Side-chain chemistry at a minibinder interface with a DUF192 protein

How does a small protein recognize a surface where greasy, aromatic and charged side chains lie side by side, on strands bordered by loops? Covering hydrocarbon is generally favorable, but every polar group that loses its water needs a new partner. That is the problem posed by our target, a DUF192 domain-containing protein from a Thorarchaeota archaeon.

Here is the target: MKWFEVSYDVENITISRRKLFVLNSVIMIPWARIIRICFLAGDHIKFDEVYIFTDTRLESYVIPMDAYGGLQLWSEIIHRGLFDANLAIKAASASTDELLCWPIEKE

And here is the starting minibinder, 76 residues long: QLESVEVFVDDPDAEVEVREVEDEDGNPALEVTLTDKNGSVTVTFPPDEDGEVHAGVESDDLPYTSAIVRASFEKN

Predicted complex (target, then binder):
């Protein structure tokens, strides 16, 4: 069974994963390296997910929104302007599997 | 062996091609090619220990487009 926990400080987001019988893995994502964030809307079965893209690799990081600390992280992402606040309001009522990304144009 | 794939894009005119490939060591991996009118990017994702790929794809060559891929490989 996988468990996701997220936290952050001034410089980094920390993603921790735990299996019942296996040591945690820990990923640190510098806020300054983030170039794009996408929100994928879930439904009654699938949780919403946040995808974080950095300039250090092409693959995103993924955070399911049922992660411990996930809502606090989402609020901080919006506060820092890494995801547009008006788009986040749209995300709250998004249809299943709707994908919303910010910035709309990557520059 | 690849059992299932879901793909999501934020541009309906973009194309995503997915195929099973082998990495340098002969292990299965998922190759994802995302194409829009501005360009194309190809990224290869190894499955995790549960046989799953769960990742987003983007590139500076595709300024308006990102894709999300969820895939499962048969576990052996």
């Amino acid at each position: 069974m996988k468990w996701f926990e997220v936290s952050y400080d001034v410089e980094n987001i920390t993603i921790s994963r735990r299996k019942l019988f296996v040591l945690n893995s820990v990923i640190m994502i510098p806020w300054a390296r983030i170039i794009r964030i996408c929100f994928l809307a879930g439904d009654h079965i699938k949780f919403d997910e946040v995808y974080i893209f950095t300039d250090t690799r092409l693959e995103s990081y993924v955070i399911p929104m049922d992660a411990y600390g996930g809502l606090q992280l989402w609020s901080e992402i919006i506060h820092r302007g890494l995801f547009d606040a008006n788009l986040a309001i749209k995300a709250a009522s998004a249809s299943t599997d709707e994908l919303l990304c910010w910035p709309i144009e990557k520059e | 062996q690849l059992e299932s794939v879901e793909v999501f894009v934020d541009d309906p005119d973009a194309e995503v091609e997915v195929r099973e490939v082998e990495d340098e060591d002969g292990n299965p991996a998922l190759e994802v090619t995302l194409t829009d009118k501005n360009g194309s990017v190809t990224v290869t994702f190894p499955p995790d220990e549960d046989g799953e790929v769960h990742a987003g794809v983007e590139s500076d060559d595709l300024p308006y487009t990102s894709a999300i891929v969820r895939a499962s490989f048969e576990k052996n």

All the structures and binding effects we discuss are computed, not measured. Each variant is built from the running best and compared with it, and its mutations carry forward only where I say so.

1. We begin on binder strand 5 with Gly56→Glu and Glu58→Tyr. Gly56 hydrogen-bonds through its backbone to target Ser60, while Glu58 rests against target Phe53 and pairs with target Lys106. Together the mutations are a predicted loss for binding. The model finds no reliable placement for this variant. Larger side chains may obstruct the backbone pairing, but we cannot separate the two changes.

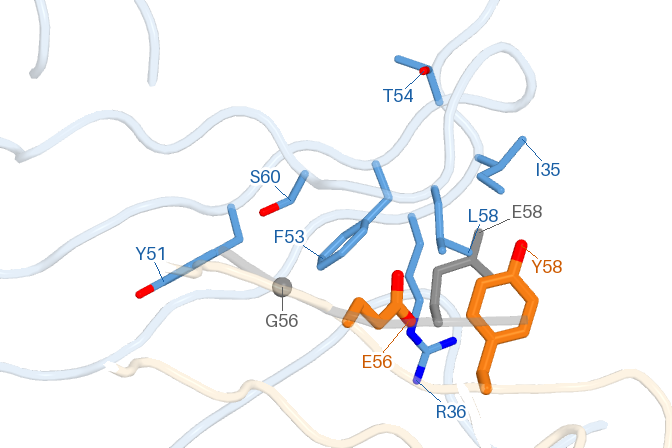
Gly56→Glu and Glu58→Tyr, with old side chains gray, new ones orange, and target residues including Phe53 and Ser60 blue. Here and below, any dashes link polar atoms that lie close in one sampled model; the text follows the consensus of the predictions, so the two can differ.

2. Asp48→Glu lengthens a binder loop residue that just grazes target Lys2. Per the model, this probably leaves recognition of the target intact. Glu48 forms a salt bridge with target Arg17, which may earn little because water already accommodates both charges well.

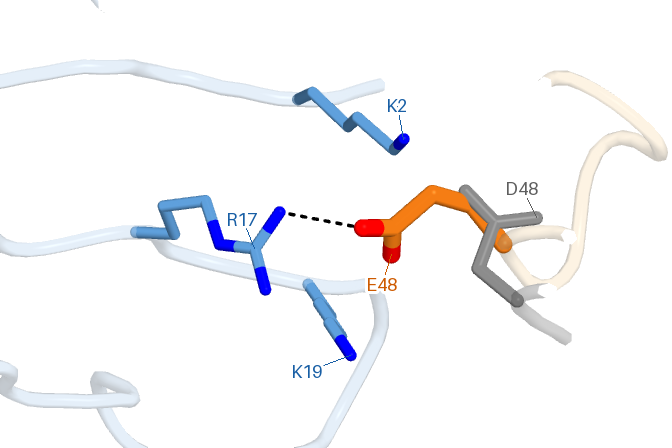
Asp48→Glu beside target Lys2, Arg17 and Lys19.

3. On binder strand 4, Val41→Leu enlarges a side chain at the fringe of target Leu58. When binding is computed, the mutation neither helps nor hurts. Leu41 makes no lasting target contact, so its extra carbon apparently goes unused.

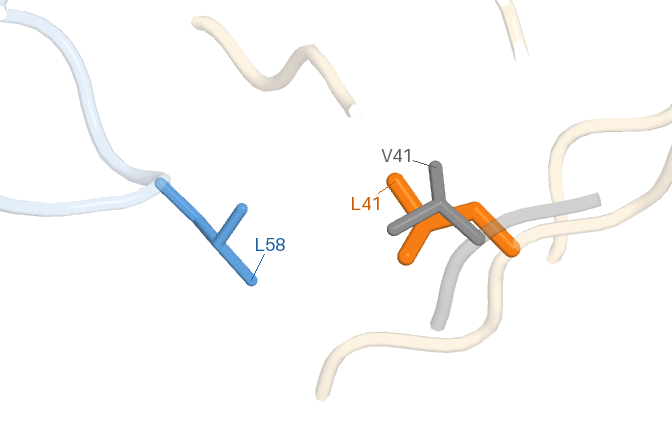
Val41→Leu with target Leu58.

4. Leu62→Ile alters a binder loop residue whose backbone hydrogen-bonds to target Lys106. The swap is predicted to be binding-neutral. Ile62 keeps that bond, as we might expect when the side chain takes no direct part in it.

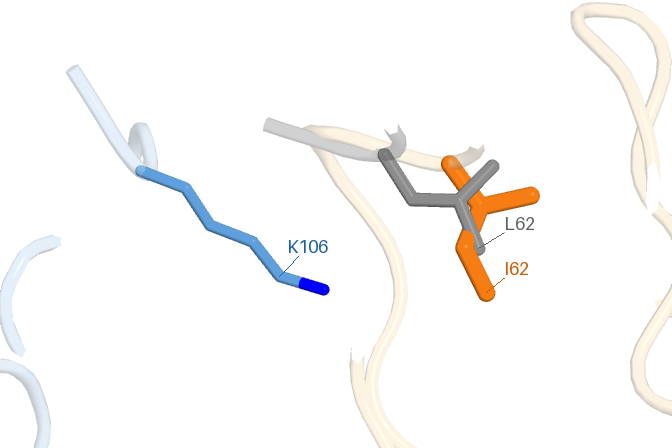
Leu62→Ile with target Lys106.

5. Val57→Asp puts a charge on binder strand 5, where valine only brushes target Phe53 and Leu58. Per the model, it probably impairs recognition. No dependable complex emerges. Valine favors strands and aspartate does not, so the mutation may unsettle the binder's own structure.

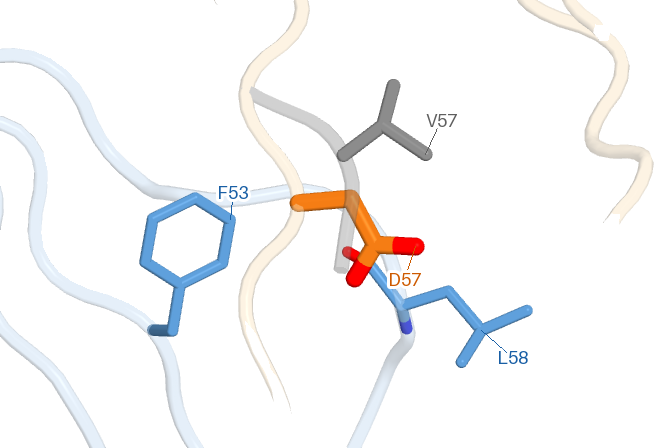
Val57→Asp, superimposed on the earlier design's pose, with target Phe53 and Leu58.

6. Now we combine Glu6→Pro on binder strand 1 with Tyr64→Asn in a loop. Glu6 hardly reaches target Lys46, whereas Tyr64 lies against target Glu105 and hydrogen-bonds to it. Computed binding comes out about the same. Pro6 has no steady partner, and Asn64 only skims target Glu105 and Lys106. The tyrosine's contacts may be worth little, though shifts elsewhere could be compensating.

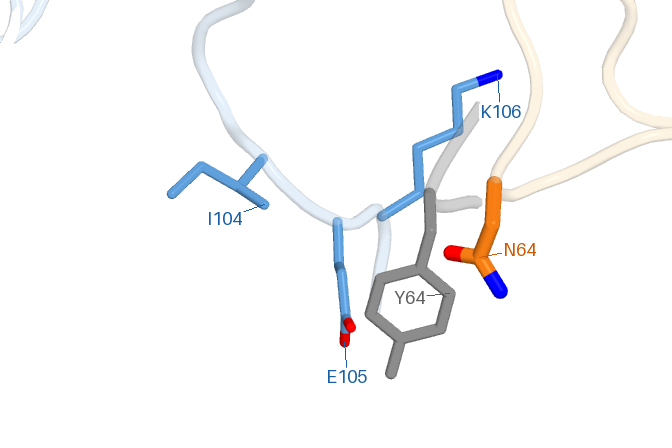
Tyr64→Asn with target Ile104, Glu105 and Lys106.

7. Tyr64→Ile replaces that same tyrosine, with its contacts to target Glu105, this time alone. The mutation is a large predicted gain for binding and gives us a new running best. Ile64 nestles against target Ile35 and Arg36, and its backbone hydrogen-bonds to that arginine. Binder Glu58 gives up its salt bridge to target Lys106 and pairs backbones with target Leu58, while binder Val41 and Val43 gain packing. A branched hydrocarbon probably suits the target's isoleucine and the aliphatic stem of its arginine, seating the loop against a strand.

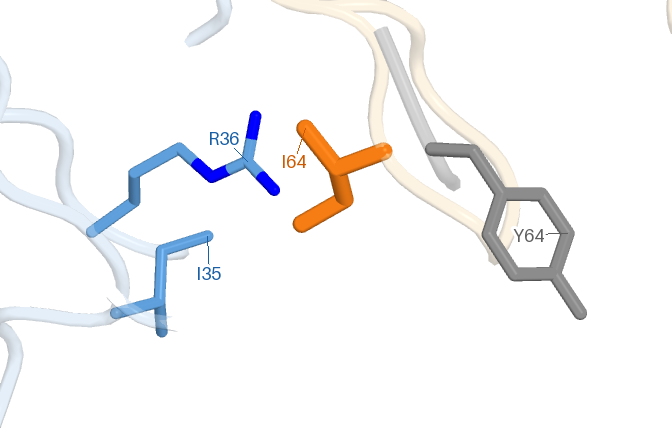
Tyr64→Ile with target Ile35 and Arg36, the old binder superimposed on the new pose.

8. Next door, Pro63→Thr changes a loop residue that now leans on target Glu105. Per the model, recognition probably suffers. Thr63 scarcely reaches target Glu107, and binder Ile64 loses its hydrogen bond to target Arg36. Proline's rigid ring may help hold its neighbor in position.

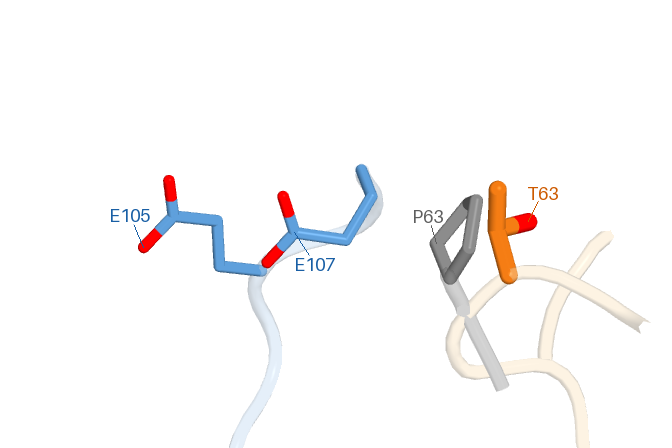
Pro63→Thr with target Glu105 and Glu107.

9. Phe8→Tyr adds a hydroxyl to a ring on binder strand 1 that covers target Leu40 and Asp97. In the calculation, this neither helps nor hurts binding. Tyr8 keeps both contacts, reaches target Leu99 and hydrogen-bonds to target Asp97. That bond may simply repay the cost of displacing water.

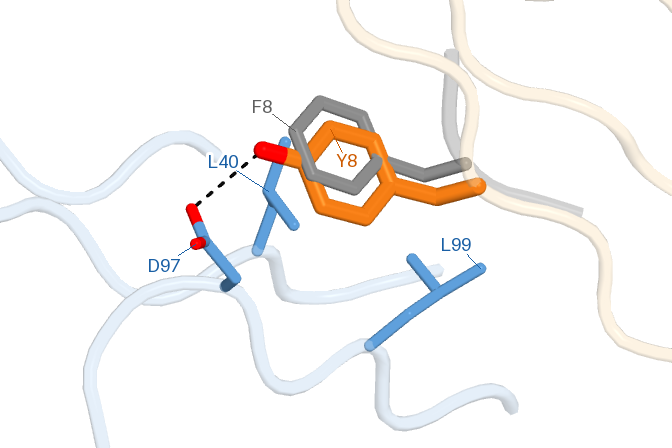
Phe8→Tyr with target Leu40, Asp97 and Leu99.

10. Consider Glu6→Ser with Gly56→Ser. In the running best, Glu6 forms a salt bridge with target Lys46 while sitting near the like charge of target Asp97, and Gly56 still pairs with target Ser60. The combination is a large predicted loss for binding. The model cannot settle on a complex. Even a small side chain at 56 may crowd the backbone pairing, although removing the salt bridge could also matter.

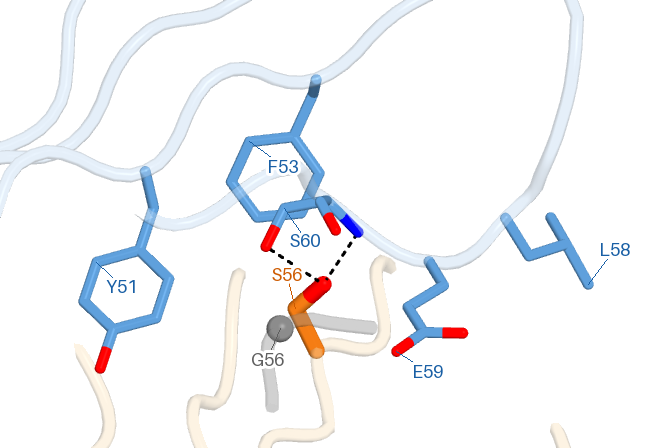
Gly56→Ser among target Tyr51, Phe53, Leu58, Glu59 and Ser60.

11. This variant carries Val9→Ser and Glu58→Gln. Val9, on binder strand 1, lightly touches target Leu99. Glu58 lies against target Phe53 and Leu58, pairing backbones with the latter. Per the model, the mutations probably enhance recognition, and both join the running best. Ser9 remains peripheral, while Gln58 keeps the old contacts and adds hydrogen bonds to the backbone of target Thr54 and Arg57. An amide can donate hydrogen bonds where a carboxylate cannot, which is a plausible explanation, but neither mutation is tested alone.

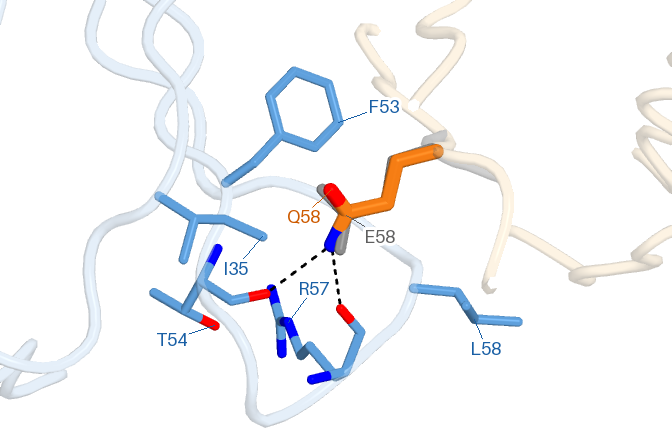
Glu58→Gln with target Phe53, Thr54, Arg57 and Leu58.

12. Val57→Tyr comes with Leu62→Glu. The valine sits at the margin of target Phe53 and Leu58, and the leucine now has no stable target contact. When binding is computed, the pair hurts it badly. Neither new side chain gains a real hold, and binder Val43 and Pro63 lose packing against target Leu58 and Lys106, respectively. The damage may be indirect, since the mutated residues' own contacts do not explain it.

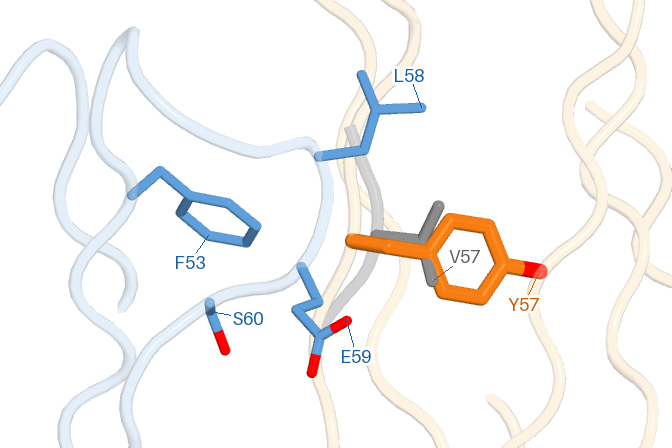
Val57→Tyr with target Phe53, Leu58, Glu59 and Ser60.

13. Gln58→Trp and Ile64→Tyr introduce aromatic rings. Gln58 brings its packing and its bonds to the backbone of target Thr54, Arg57 and Leu58, while Ile64's backbone bonds to target Arg36. The result is a large loss for predicted binding. Trp58 lies against target Ile35, Arg36 and Phe53 but has none of glutamine's hydrogen bonds. Tyr64 keeps the backbone bond and rests on target Ile104 and Glu105. Added bulk seems a poor substitute for the earlier fit, whichever ring is responsible.

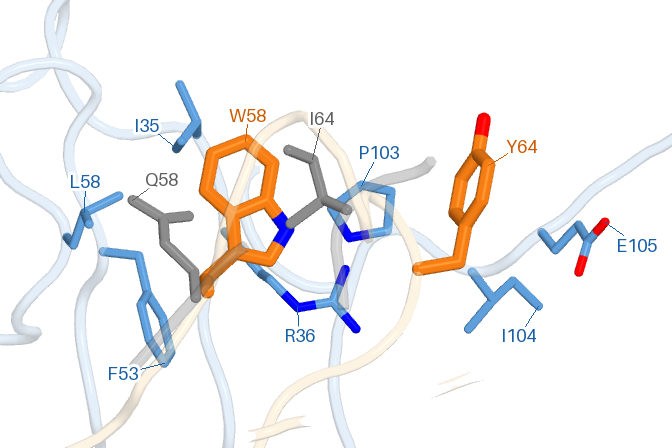
Gln58→Trp and Ile64→Tyr with target Ile35, Arg36, Phe53, Ile104 and Glu105.

14. We turn to Asp11→Asn, in a binder loop that grazes target Lys106, and Ser66→Val, on strand 6, where serine hydrogen-bonds to target Arg36 and touches target Phe53. Per the model, recognition probably improves, and both mutations are carried forward. Asn11 has no persistent target contact, while Val66 stays against the ring without the hydrogen bond. Valine may better suit both a strand and an aromatic neighbor, though removing the charge at 11 could contribute.

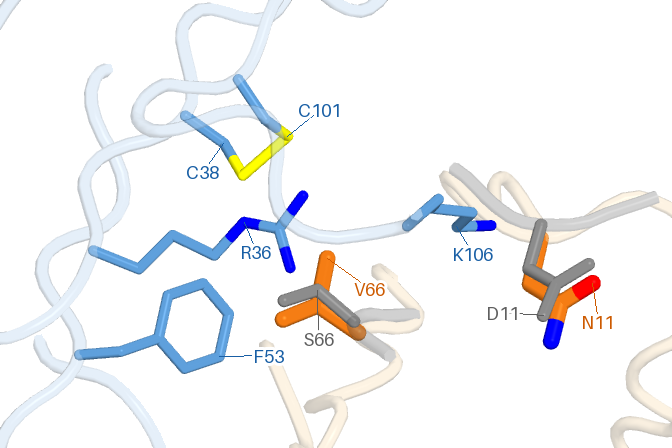
Ser66→Val and Asp11→Asn with target Arg36, Phe53 and Lys106.

15. Further along strand 6, Ile68→Trp replaces a residue resting on target Tyr51. In the calculation, this hurts binding severely. Trp68 touches target Cys38, Tyr51, Leu99 and Cys101, yet binder Phe8 loses target Leu40, and binder Asp10 and Glu49 lose their salt bridges to target Arg36 and Lys19. The large ring probably displaces other parts of the interface.

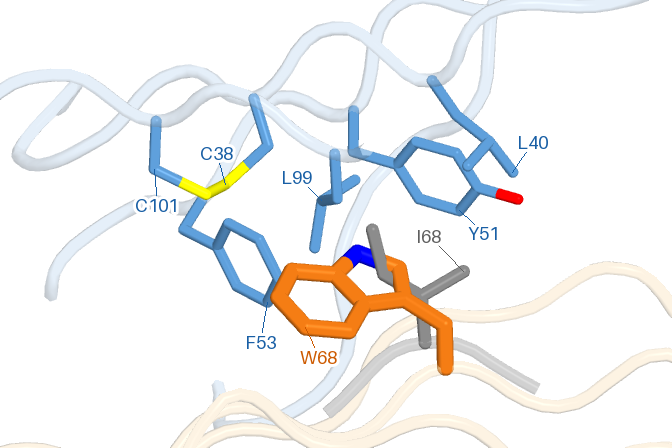
Ile68→Trp among target Cys38, Leu40, Tyr51, Leu99 and Cys101.

16. Gly56→Phe and Ile68→Met change the binder's partners for target Ser60 and Tyr51, respectively. They amount to a large predicted loss for binding. No trustworthy bound arrangement appears, just as with the earlier replacements of Gly56. That suggests there is little room for a side chain here, although each replacement comes with a second mutation.

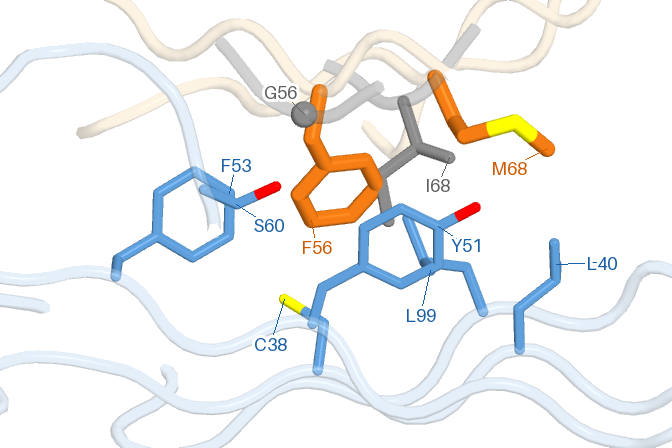
Gly56→Phe and Ile68→Met with target Tyr51, Phe53, Ser60 and Leu99.

17. Asp60→Arg reverses a charge in a binder loop that only brushes target Leu58. Per the model, it probably enhances recognition, and this variant becomes the running best. Arg60 is just as marginal a contact. Elsewhere, binder Ile64 regains packing against target Ile35, and binder Arg70 loses its salt bridge to target Glu49. The contacts offer no clear explanation, though reducing the binder's considerable negative charge might help.

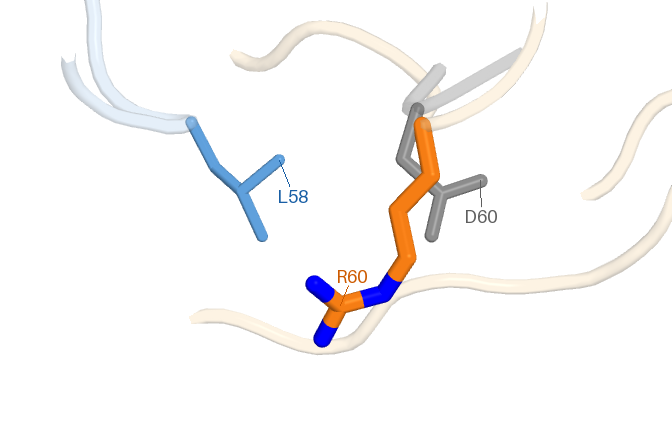
Asp60→Arg with target Leu58.

18. Arg60→Gln and Ile64→Gln place amides at that peripheral position and at the binder's contact with target Ile35 and Arg36. When binding is computed, the pair hurts it greatly. Gln60 just reaches target Asp55, and Gln64 leaves isoleucine's partners to hydrogen-bond with the backbone of target Lys106. Binder Asp10 and Gln58 also lose their bonds to target Arg36 and Thr54, respectively. Losing the hydrophobic anchor is a likely cause, but the change at 60 may share the blame.

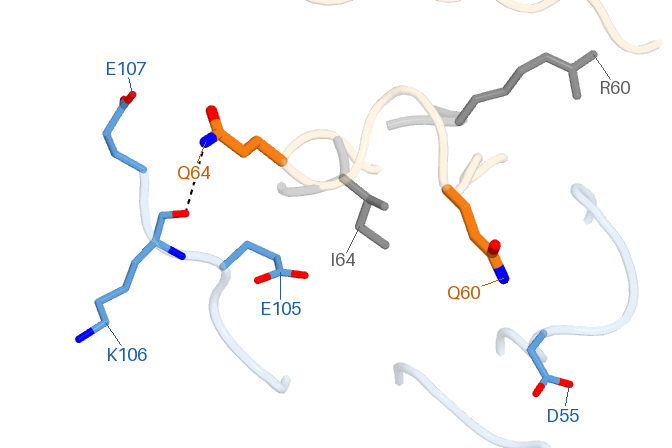
Arg60→Gln and Ile64→Gln with target Asp55, Glu105, Lys106 and Glu107, the old binder superimposed on the new pose.

The best design overall is variant 17, predicted to bind far better than the start, with a confidently modelled interface. It carries Val9→Ser, Asp11→Asn, Glu58→Gln, Asp60→Arg, Tyr64→Ile and Ser66→Val.

Its sequence is: QLESVEVFSDNPDAEVEVREVEDEDGNPALEVTLTDKNGSVTVTFPPDEDGEVHAGVQSRDLPITVAIVRASFEKN

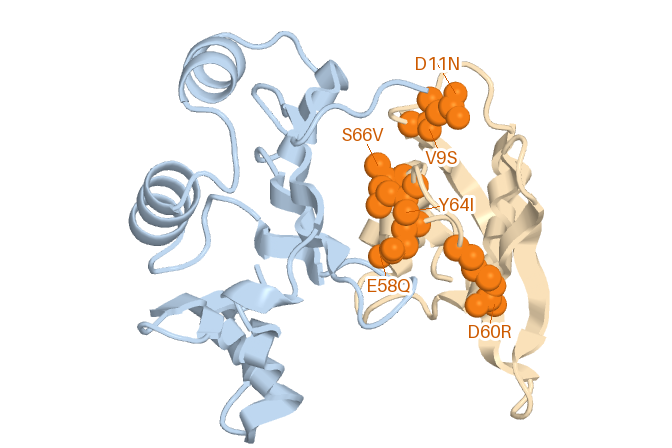
The whole final complex, with the target pale blue, the binder pale orange, and side chains that differ from the start as orange spheres.

So what does this target want? The predictions favor a binder strand that pairs backbones with target Leu58 and Ser60, with glycine at binder position 56 and glutamine at 58, though both preferences rest on double mutations. They favor compact, branched hydrocarbons nearby: most clearly Ile64 against target Ile35 and Arg36, along with Ile68 on target Tyr51 and, less certainly, Val66 on target Phe53. An aromatic ring at binder position 8 covers target Leu40, while binder Val41, Val43 and Phe45 line target Leu58 and Glu59. Around these, binder Glu6, Asp10, Asp48 and Arg70 supply salt bridges.

The predictions also favor keeping binder Val57, Arg60 and Pro63, despite their limited target contact. They argue against tryptophan at 68 and aspartate at 57, and more tentatively against aromatic rings at 58 or polar side chains at 64. Above all, they favor judging a side chain by its effect on the whole interface, because an added contact need not bring any gain.